Mutating an antibody against a HicA family toxin

The target is a bacterial addiction module toxin of the HicA family.

Target sequence: MAKHPNKHIRQAIEYAEQNGWTFVKAGPRSHLFGRLYCPRRDPDGHIFGVQSTPRVPENHARDIRRAVDRCEHPTE

Starting antibody Fv, numbered sequentially along each chain: VH: QVQLVQSGAEVKKPGASVKVSCKAFGYTFTDHSIHWVRQAPGQGLEWVGWINPENGKTNYAQKFQGRVTMTRDTSISTAYMELSRLRSDDTAVYYCARGYQDFPILVIWGQGTMVTVSS VL: DIQMTQSPSSVSASVGDRVTIACRASESIDKQLNWYQQRPGKAPQLLIYAANLLLSGVPSRFSGSGSGTDFTLTINSLQPEDFATYYCQQDVDDGATFGGGTKLEIK

Co-folded model of the target and the binder:
């Protein structure tokens, strides 16, 4: 699987995966690098669009980590 | 309970317009896209377009450009689809459906609104 | 425009059977494919998104697979409530496109 060219974003994706998120790489037609799907499989779940060339990569990586940290996963 | 409740069935003549409403319950209306999908009797599903309820931005299938208008009223958590210059092949059940944020993954569907166009 | 082709258009099967429904995209959509079930007289319901992610509450006998252009929905050990029409749908671009549907009928 091709990794994101930016080190900070690459590490944020790995962080998301460690927290149960699923990363799916986008195809050549998409302007996104891929999508991160949270471990919730219900209408309250979240998807984060990972950009190929964000304006400020470190901010984008921070936003990924924030999305992961804020995602609540009630397990009962 | 998260749900979408649509307005009742409509009978229209060719050339008229119809406006279908879709009221959202149980979630923050502006957080998720609303899509419209129609189904002619005995036929498959056909995407009509979507609206972003936060800012009102729309995107319509090319087939419907110039005849469809999608709007919303955030104060009552309601989306609308208006289809003009109706013809008999517009006869269908019209569904609204909630996306998963702004992705067209249609996780919650309304009950459908039958629109019949006949002379 | 991305076109979605489903096959077969209908299939007859018995309770307990394993059924596979195919969906083909006109160009690569990676795993950006969703599956819906529509029972007679009812609205469609989402079963699977991202090709193989099962929505909560959907029975584990349903599974999805595929990437690129070729996708399958598999139903193991059919139950009476599974007799319905199934649609695939791409979500790559704003023009979200459905396949023509596969009607699953009781034999």
């Amino acid at each position: 699987m091709a990794k994101h060219p930016n080190k900070h974003i690459r590490q944020a994706i790995e962080y998301a995966e460690q927290n149960g998120w699923t990363f799916v790489k986008a195809g050549p037609r998409s302007h996104l690098f891929g999508r991160l799907y949270c471990p919730r499989r219900d209408p309250d779940g979240h998807i984060f669009g990972v950009q190929s060339t964000p304006r400020v990569p470190e901010n984008h990586a921070r936003d990924i980590r924030r999305a992961v940290d804020r995602c609540e996963h009630p397990t009962e | 309970q998260v749900q979408l409740v649509q307005s009742g069935a409509e009978v229209k003549k060719p050339g008229a317009s119809v406006k279908v409403s879709c009221k959202a319950f149980g979630y923050t209306f502006t957080d998720h896209s609303i899509h419209w999908v129609r189904q002619a009797p005995g036929q498959g599903l056909e995407w009509v377009g979507w609206i972003n309820p936060e800012n009102g931005k729309t995107n319509y299938a090319q087939k419907f450009q110039g005849r469809v208008t999608m709007t919303r009223d955030t104060s009552i958590s309601t989306a609308y689809m208006e289809l003009s210059r109706l013809r008999s092949d517009d006869t269908a059940v019209y569904y609204c459906a909630r996306g998963y944020q702004d992705f067209p993954i249609l996780v919650i569907w309304g009950q459908g609104t039958m629109v019949t166009v006949s002379s | 425009d991305i076109q979605m082709t489903q096959s077969p258009s209908s299939v007859s099967a018995s309770v307990g059977d394993r059924v596979t429904i195919a969906c083909r995209a006109s160009e690569s959509i990676d795993k950006q494919l969703n599956w819906y079930q529509q029972r007679p007289g009812k609205a469609p319901q989402l079963l699977i998104y991202a090709a193989n992610l099962l929505l909560s509450g959907v029975p584990s006998r349903f599974s999805g697979s595929g990437s690129g252009t070729d996708f399958t929905l598999t139903i193991n050990s059919l139950q009476p409530e599974d007799f319905a029409t199934y649609y695939c749908q791409q979500d790559v671009d704003d023009g979200a496109t459905f396949g023509g549907g596969t009607k699953l009928e009781i034999k």

All structures and outcomes here are computed predictions, untested by experiment.

Is binding preserved, improved or reduced by heavy-chain Tyr100Phe/light-chain Leu55Gln?

Prediction: Reduced. In CDR-H3, Phe100 still rests against target Pro43, Gly45 and Ile47, but without the hydroxyl it loses the hydrogen bonds to the target backbone at Asp42 and Gly45. In CDR-L2, Leu55 packs against target Asp42, whereas glutamine only grazes that loop. Either loss could be responsible.

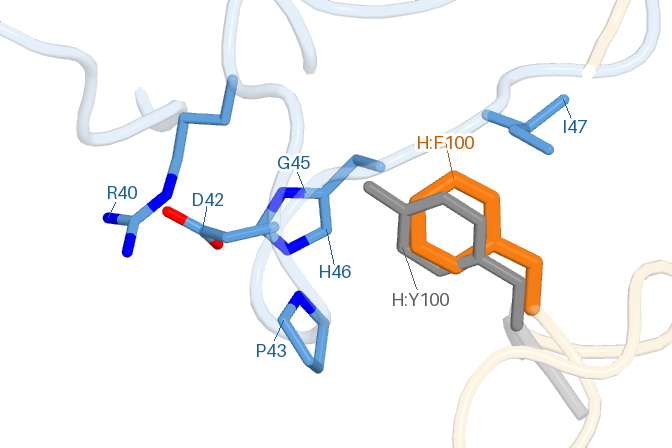
Heavy-chain Tyr100Phe, with the old side chain in gray, the new one in orange and target residues, including Asp42, Pro43 and Gly45, in blue. Throughout, dashed lines are the polar contacts of just the one model drawn; the text follows the consensus of the predictions, so the two can differ.

Should light-chain Leu55Glu go into the affinity-maturation round?

Prediction: No; it is expected to undermine binding badly. The variant has no reliable modelled pose, so its contacts are unknown. Since the parent's leucine lies against target Asp42, repulsion between two negative charges is a plausible cause.

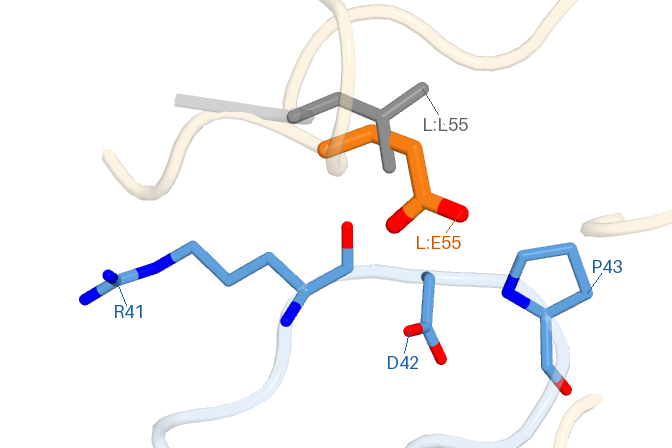
Light-chain Leu55Glu with target Arg41, Asp42 and Pro43.

Claim: heavy-chain Gln101Phe/light-chain Leu55Glu binds better than the parent. Agree or disagree?

Prediction: Disagree; computed binding is far worse. In the parent, Gln101 of CDR-H3 touches target His46 and hydrogen-bonds to the backbone of target Ile47. The variant cannot be placed with confidence. Light-chain Glu55 is already damaging alone, so this says little about the phenylalanine.

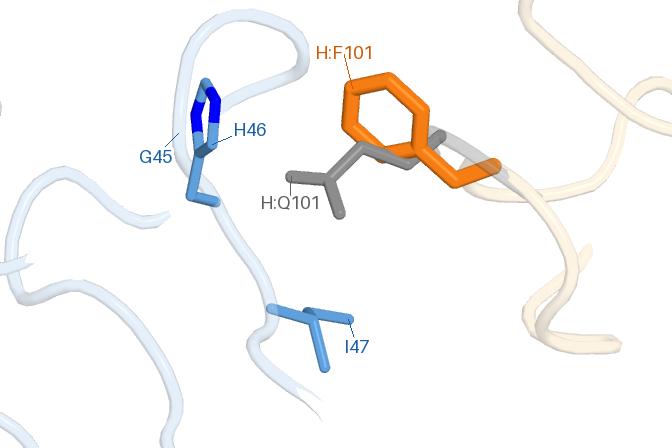
Heavy-chain Gln101Phe with target Gly45, His46 and Ile47.

Does light-chain Asp30Gly preserve, improve or reduce binding?

Prediction: It improves modelled binding, and this variant becomes the parent. Asp30 in CDR-L1 packs against target Ala26 and hydrogen-bonds to the backbone of target Gly27. Glycine keeps only a faint contact with Gly27, while light-chain Ser28 now meets target Pro28. Glycine's flexibility may let the two loops fit together more comfortably, outweighing the lost bond.

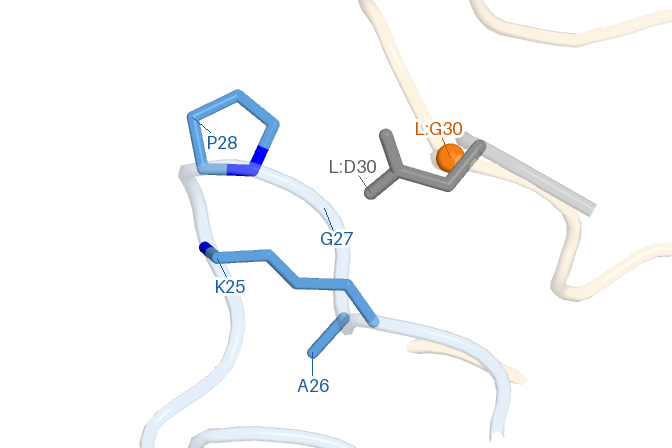
Light-chain Asp30Gly with target Ala26, Gly27 and Pro28.

Is heavy-chain Phe103Ser worth carrying forward?

Prediction: No; predicted binding falls sharply. Phe103 in CDR-H3 lies against Arg35 and Ile47 on the target's strands, and serine hardly reaches either. Heavy-chain Gln101 also stops packing against target Ile47, as does light-chain Gln32 against target Arg35. A small polar side chain probably leaves this patch uncovered and its neighbors less well supported.

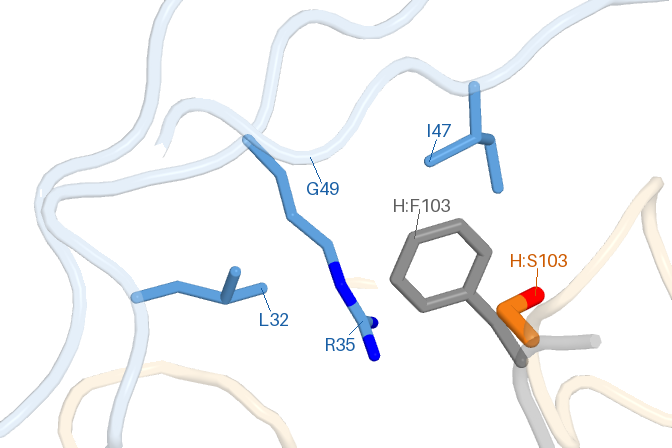
Heavy-chain Phe103Ser with target Arg35 and Ile47.

Claim: light-chain Tyr49Ile/Asp91Tyr beats the parent. Agree or disagree?

Prediction: Disagree; it is expected to bind much worse. At framework position 49, isoleucine keeps tyrosine's contact with target Tyr37 but not with target Arg41. In CDR-L3, replacing Asp91 trades a salt bridge and backbone hydrogen bond to target Arg35 for a hydrogen bond to target Tyr37. The lost charge pair is a likely cost, though the mutations are not separated and other contacts shift too.

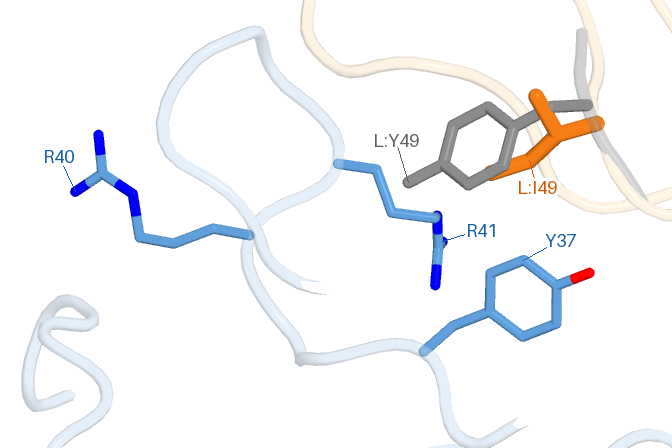
Light-chain Tyr49Ile with target Tyr37, Arg40 and Arg41.

Is binding preserved, improved or reduced following light-chain Gln32Leu?

Prediction: Preserved, as modelled, and the parent stays. This CDR-L1 leucine packs against target Arg35, as glutamine does, and also reaches target Ala26. Heavy-chain Tyr100 gains a hydrogen bond to the backbone of target Gly45. The added contacts bring no clear benefit.

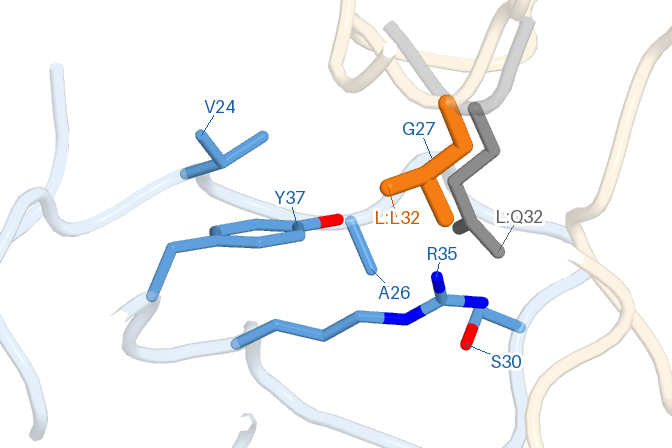
Light-chain Gln32Leu with target Val24, Ala26 and Arg35.

Should heavy-chain Arg98Ile/Phe103Trp go into affinity maturation?

Prediction: No; computed binding is much weaker. Tryptophan keeps phenylalanine's contacts, adds target Leu32 and Gly49, and hydrogen-bonds to the backbone of target Ile47, though heavy-chain Gln101 loses its packing there. Also in CDR-H3, Arg98 bonds to the backbone of target Pro43, while isoleucine makes no lasting contact. That lost bond, the larger ring's bulk or both may outweigh the gains.

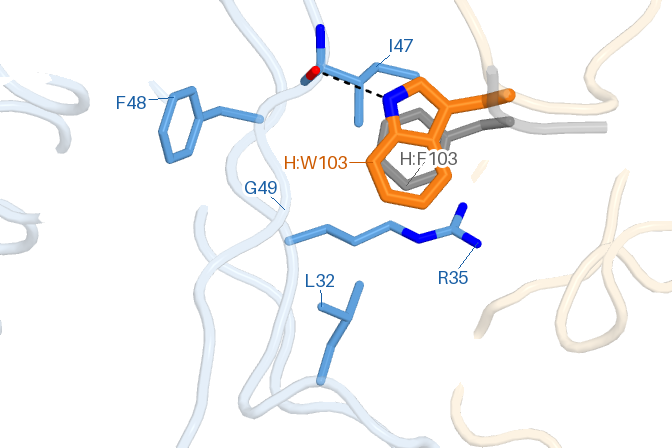
Heavy-chain Phe103Trp with target Leu32, Arg35, Ile47 and Gly49.

Claim: light-chain Lys31Gly/Leu55Phe is a better binder than the parent. Agree or disagree?

Prediction: Agree; it is predicted to bind better, and both mutations join Asp30Gly in the parent. In CDR-L1, Gly31 exchanges lysine's contact with target Val24 for a backbone-to-backbone hydrogen bond with target Lys25. Light-chain Phe55 spreads across target Arg41, Asp42 and Pro43, where leucine meets only Asp42. Either change could help, despite lost packing between heavy-chain Val107 and target Pro43 and between light-chain Ser56 and target Arg41.

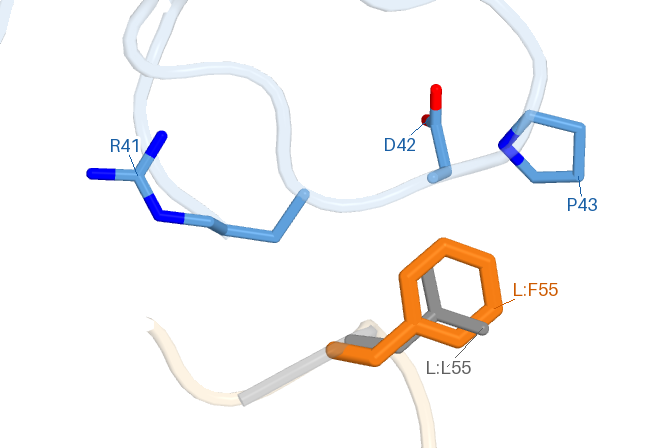
Light-chain Leu55Phe with target Arg41, Asp42 and Pro43.

Does heavy-chain Phe103His/light-chain Phe55Glu preserve, improve or reduce binding?

Prediction: It greatly reduces expected binding. No dependable pose emerges to compare with the parent, where one ring covers target Arg35 and Ile47 and the other covers the loop around target Asp42. Both replacements are more polar, but given glutamate's earlier effect, histidine's share is unknown.

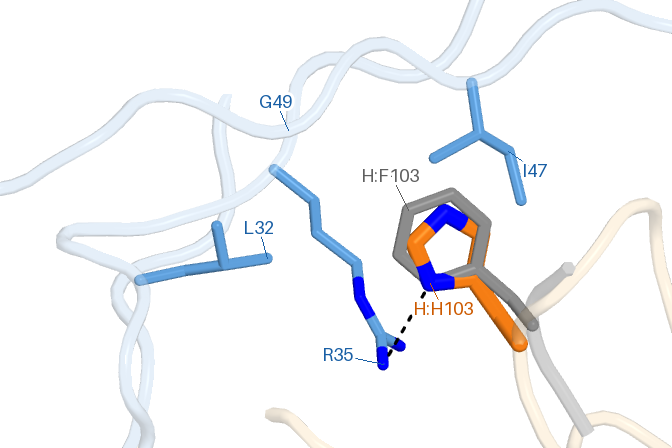
Heavy-chain Phe103His with target Arg35 and Ile47.

Should heavy-chain Phe103Asp/light-chain Phe55Leu be carried forward?

Prediction: No; modelled binding drops steeply. Heavy-chain Asp103 forms a salt bridge with target Arg35 but gives up target Ile47, and light-chain Leu55 falls back to touching only target Asp42. As with serine at heavy-chain 103, neighboring packing against target Ile47 and Arg35 is lost. A new charge pair apparently cannot make up for the missing nonpolar contact.

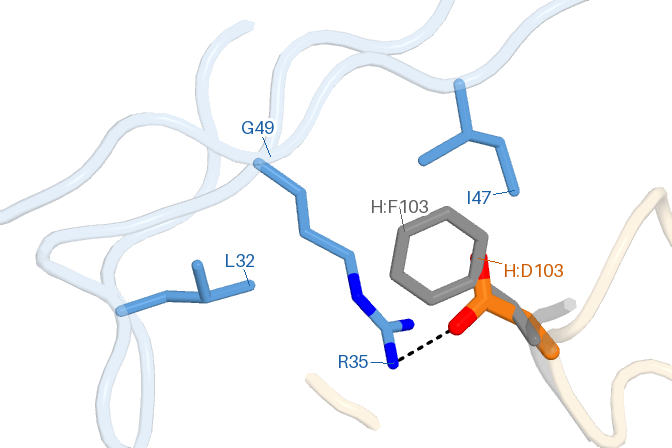
Heavy-chain Phe103Asp with target Arg35 and Ile47.

Claim: heavy-chain Phe103Trp/light-chain Ala50Leu outperforms the parent. Agree or disagree?

Prediction: Disagree; predicted binding is worse. Tryptophan again adds target Leu32 and Gly49, and Leu50 in CDR-L2 adds target Val24 to alanine's contact with target Tyr37. However, heavy-chain Tyr100 loses its bond to target Gly45, heavy-chain Gln101 shifts its packing from target Ile47 to His46, and light-chain Ser28 leaves target Pro28. Extra bulk at either site may push neighbors out of place.

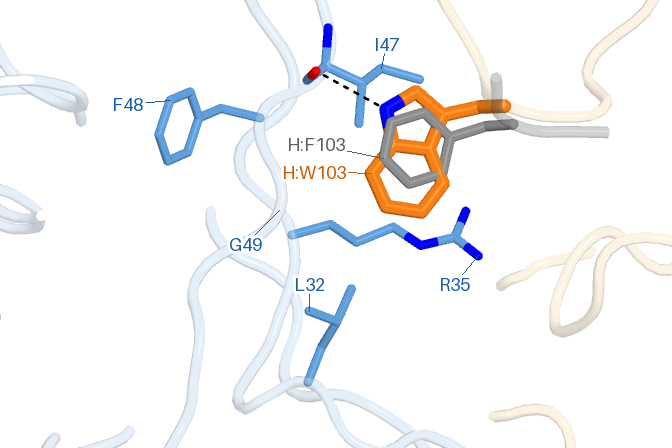
Heavy-chain Phe103Trp with target Leu32, Arg35, Ile47 and Gly49.

Is binding preserved, improved or reduced by light-chain Leu53Lys?

Prediction: Reduced. Leu53 in CDR-L2 sits against target Tyr37 and Arg41. Lysine keeps both contacts and adds packing and a hydrogen bond with target Thr22, but it brings a positive charge close to that arginine. The repulsion probably costs more than the new bond returns.

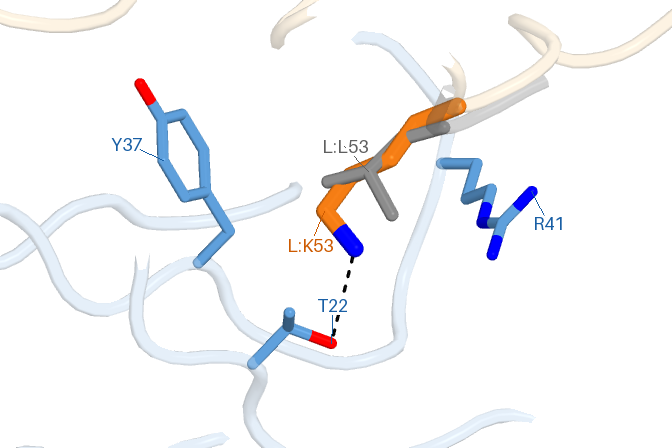
Light-chain Leu53Lys with target Thr22, Tyr37 and Arg41.

Does light-chain Gln32Asn/Phe55Gln belong in the affinity-maturation round?

Prediction: No; it is expected to weaken binding. Light-chain Gln32 packs against target Ala26 and Arg35, which the shorter asparagine only brushes. Light-chain Gln55 likewise skims the target loop from Arg41 to Pro43 that phenylalanine covers. Both sites loosen, so neither can take the blame alone.

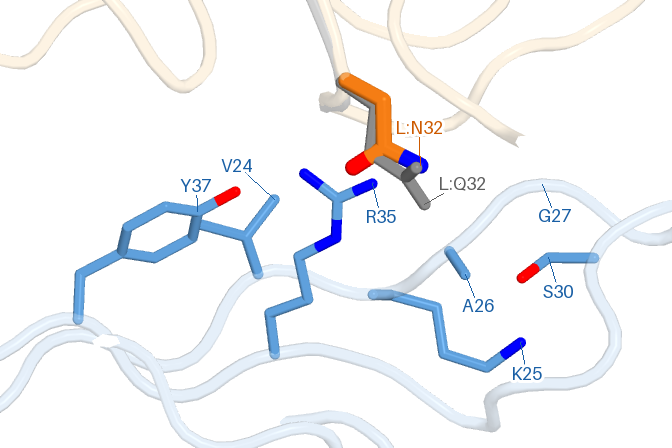
Light-chain Gln32Asn with target Ala26, Gly27 and Arg35.

Claim: heavy-chain Phe103Val binds better than the parent. Agree or disagree?

Prediction: Disagree; computed binding is about equal, and phenylalanine stays. Valine retains the contacts with target Arg35 and Ile47, while light-chain Gln32 swaps packing against that arginine for a hydrogen bond to the backbone of target Gly27. Set beside the serine variant, this suggests that the position needs a hydrophobic side chain but can do without a ring.

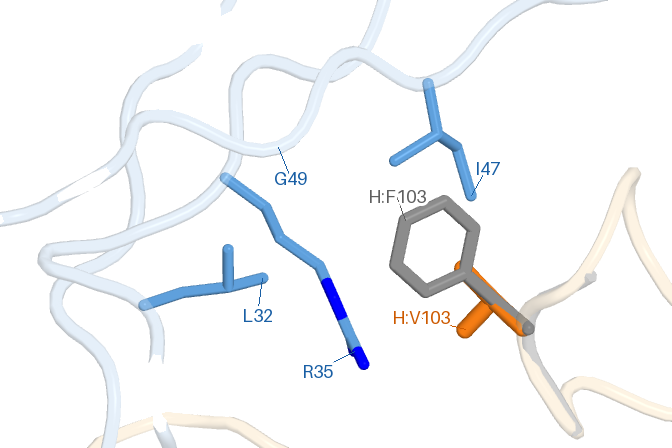
Heavy-chain Phe103Val with target Arg35 and Ile47.

Does heavy-chain Arg98Tyr/Gln101Phe preserve, improve or reduce binding?

Prediction: It sharply reduces modelled binding. Heavy-chain Tyr98 keeps a hydrogen bond to the backbone of target Pro43 and adds packing there. Heavy-chain Phe101 touches target His46 but loses glutamine's packing and hydrogen bond with target Ile47, and neighboring Tyr100 loses its bond to target Gly45. Those missing bonds to the target backbone are a likely cause, though neither mutation is tested alone.

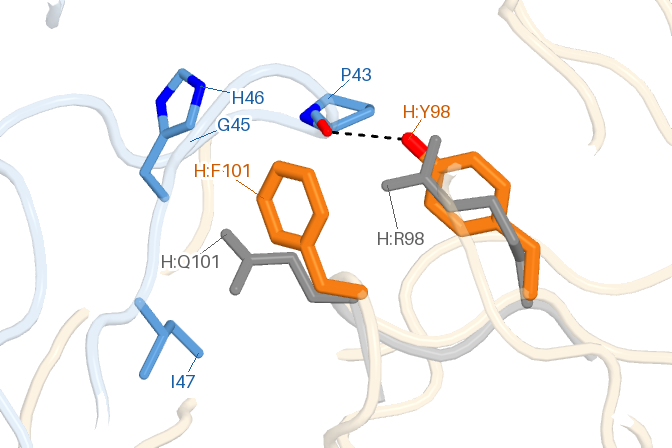
Heavy-chain Arg98Tyr/Gln101Phe with target Pro43, Gly45, His46 and Ile47.

Should light-chain Gln32Leu/Val92Asp go into affinity maturation?

Prediction: Yes; it boosts predicted binding, and both mutations are kept. Light-chain Leu32 adds target Val24 to glutamine's contacts with target Ala26 and Arg35. In CDR-L3, Val92 simply rests against target Ser30, whereas aspartate hydrogen-bonds to that serine and to the backbone of target Gly27. Gln32Leu alone is neutral in an earlier parent, which points toward the aspartate, but the two may work together here.

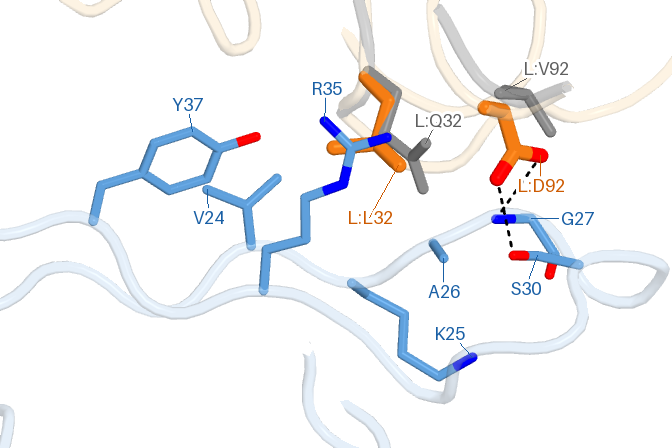
Light-chain Gln32Leu/Val92Asp with target Val24, Ala26, Gly27, Ser30 and Arg35.

The best design carries light-chain Asp30Gly/Lys31Gly/Gln32Leu/Leu55Phe/Val92Asp and an unchanged heavy chain. It is predicted to bind far better than the starting antibody, with a confidently modelled interface.

Final sequence: VH: QVQLVQSGAEVKKPGASVKVSCKAFGYTFTDHSIHWVRQAPGQGLEWVGWINPENGKTNYAQKFQGRVTMTRDTSISTAYMELSRLRSDDTAVYYCARGYQDFPILVIWGQGTMVTVSS VL: DIQMTQSPSSVSASVGDRVTIACRASESIGGLLNWYQQRPGKAPQLLIYAANLLFSGVPSRFSGSGSGTDFTLTINSLQPEDFATYYCQQDDDDGATFGGGTKLEIK

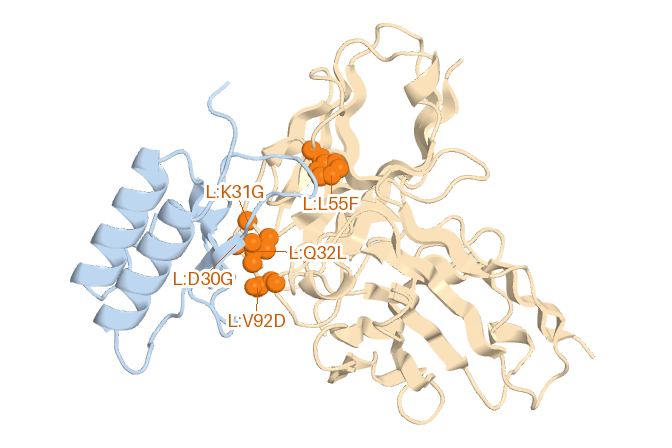
The final complex, with the target in pale blue, the antibody in pale orange and side chains that differ from the start as orange spheres.

On the heavy chain, the predictions favor keeping Arg98, Tyr100 and Gln101, which hydrogen-bond to the target backbone between Asp42 and Ile47. Beside them, position 103 suits a hydrophobic residue, phenylalanine or valine, over target Arg35 and Ile47.

On the light chain, they favor Asp91 paired with target Arg35, Tyr49 and Leu53 against target Tyr37 and Arg41, and Phe55 across the loop around target Asp42. Along the target stretch from Val24 to Ser30, the preferred light-chain combination is glycine at 30 and 31, leucine at 32 and a hydrogen-bonding aspartate at 92. Several of these preferences rest on paired mutations.

The clearest things to avoid are like charges, at light-chain 55 near target Asp42 or light-chain 53 near target Arg41, and a small polar residue at heavy-chain 103. More tentatively, the predictions also disfavor larger side chains that gain contacts of their own while their neighbors lose packing or hydrogen bonds.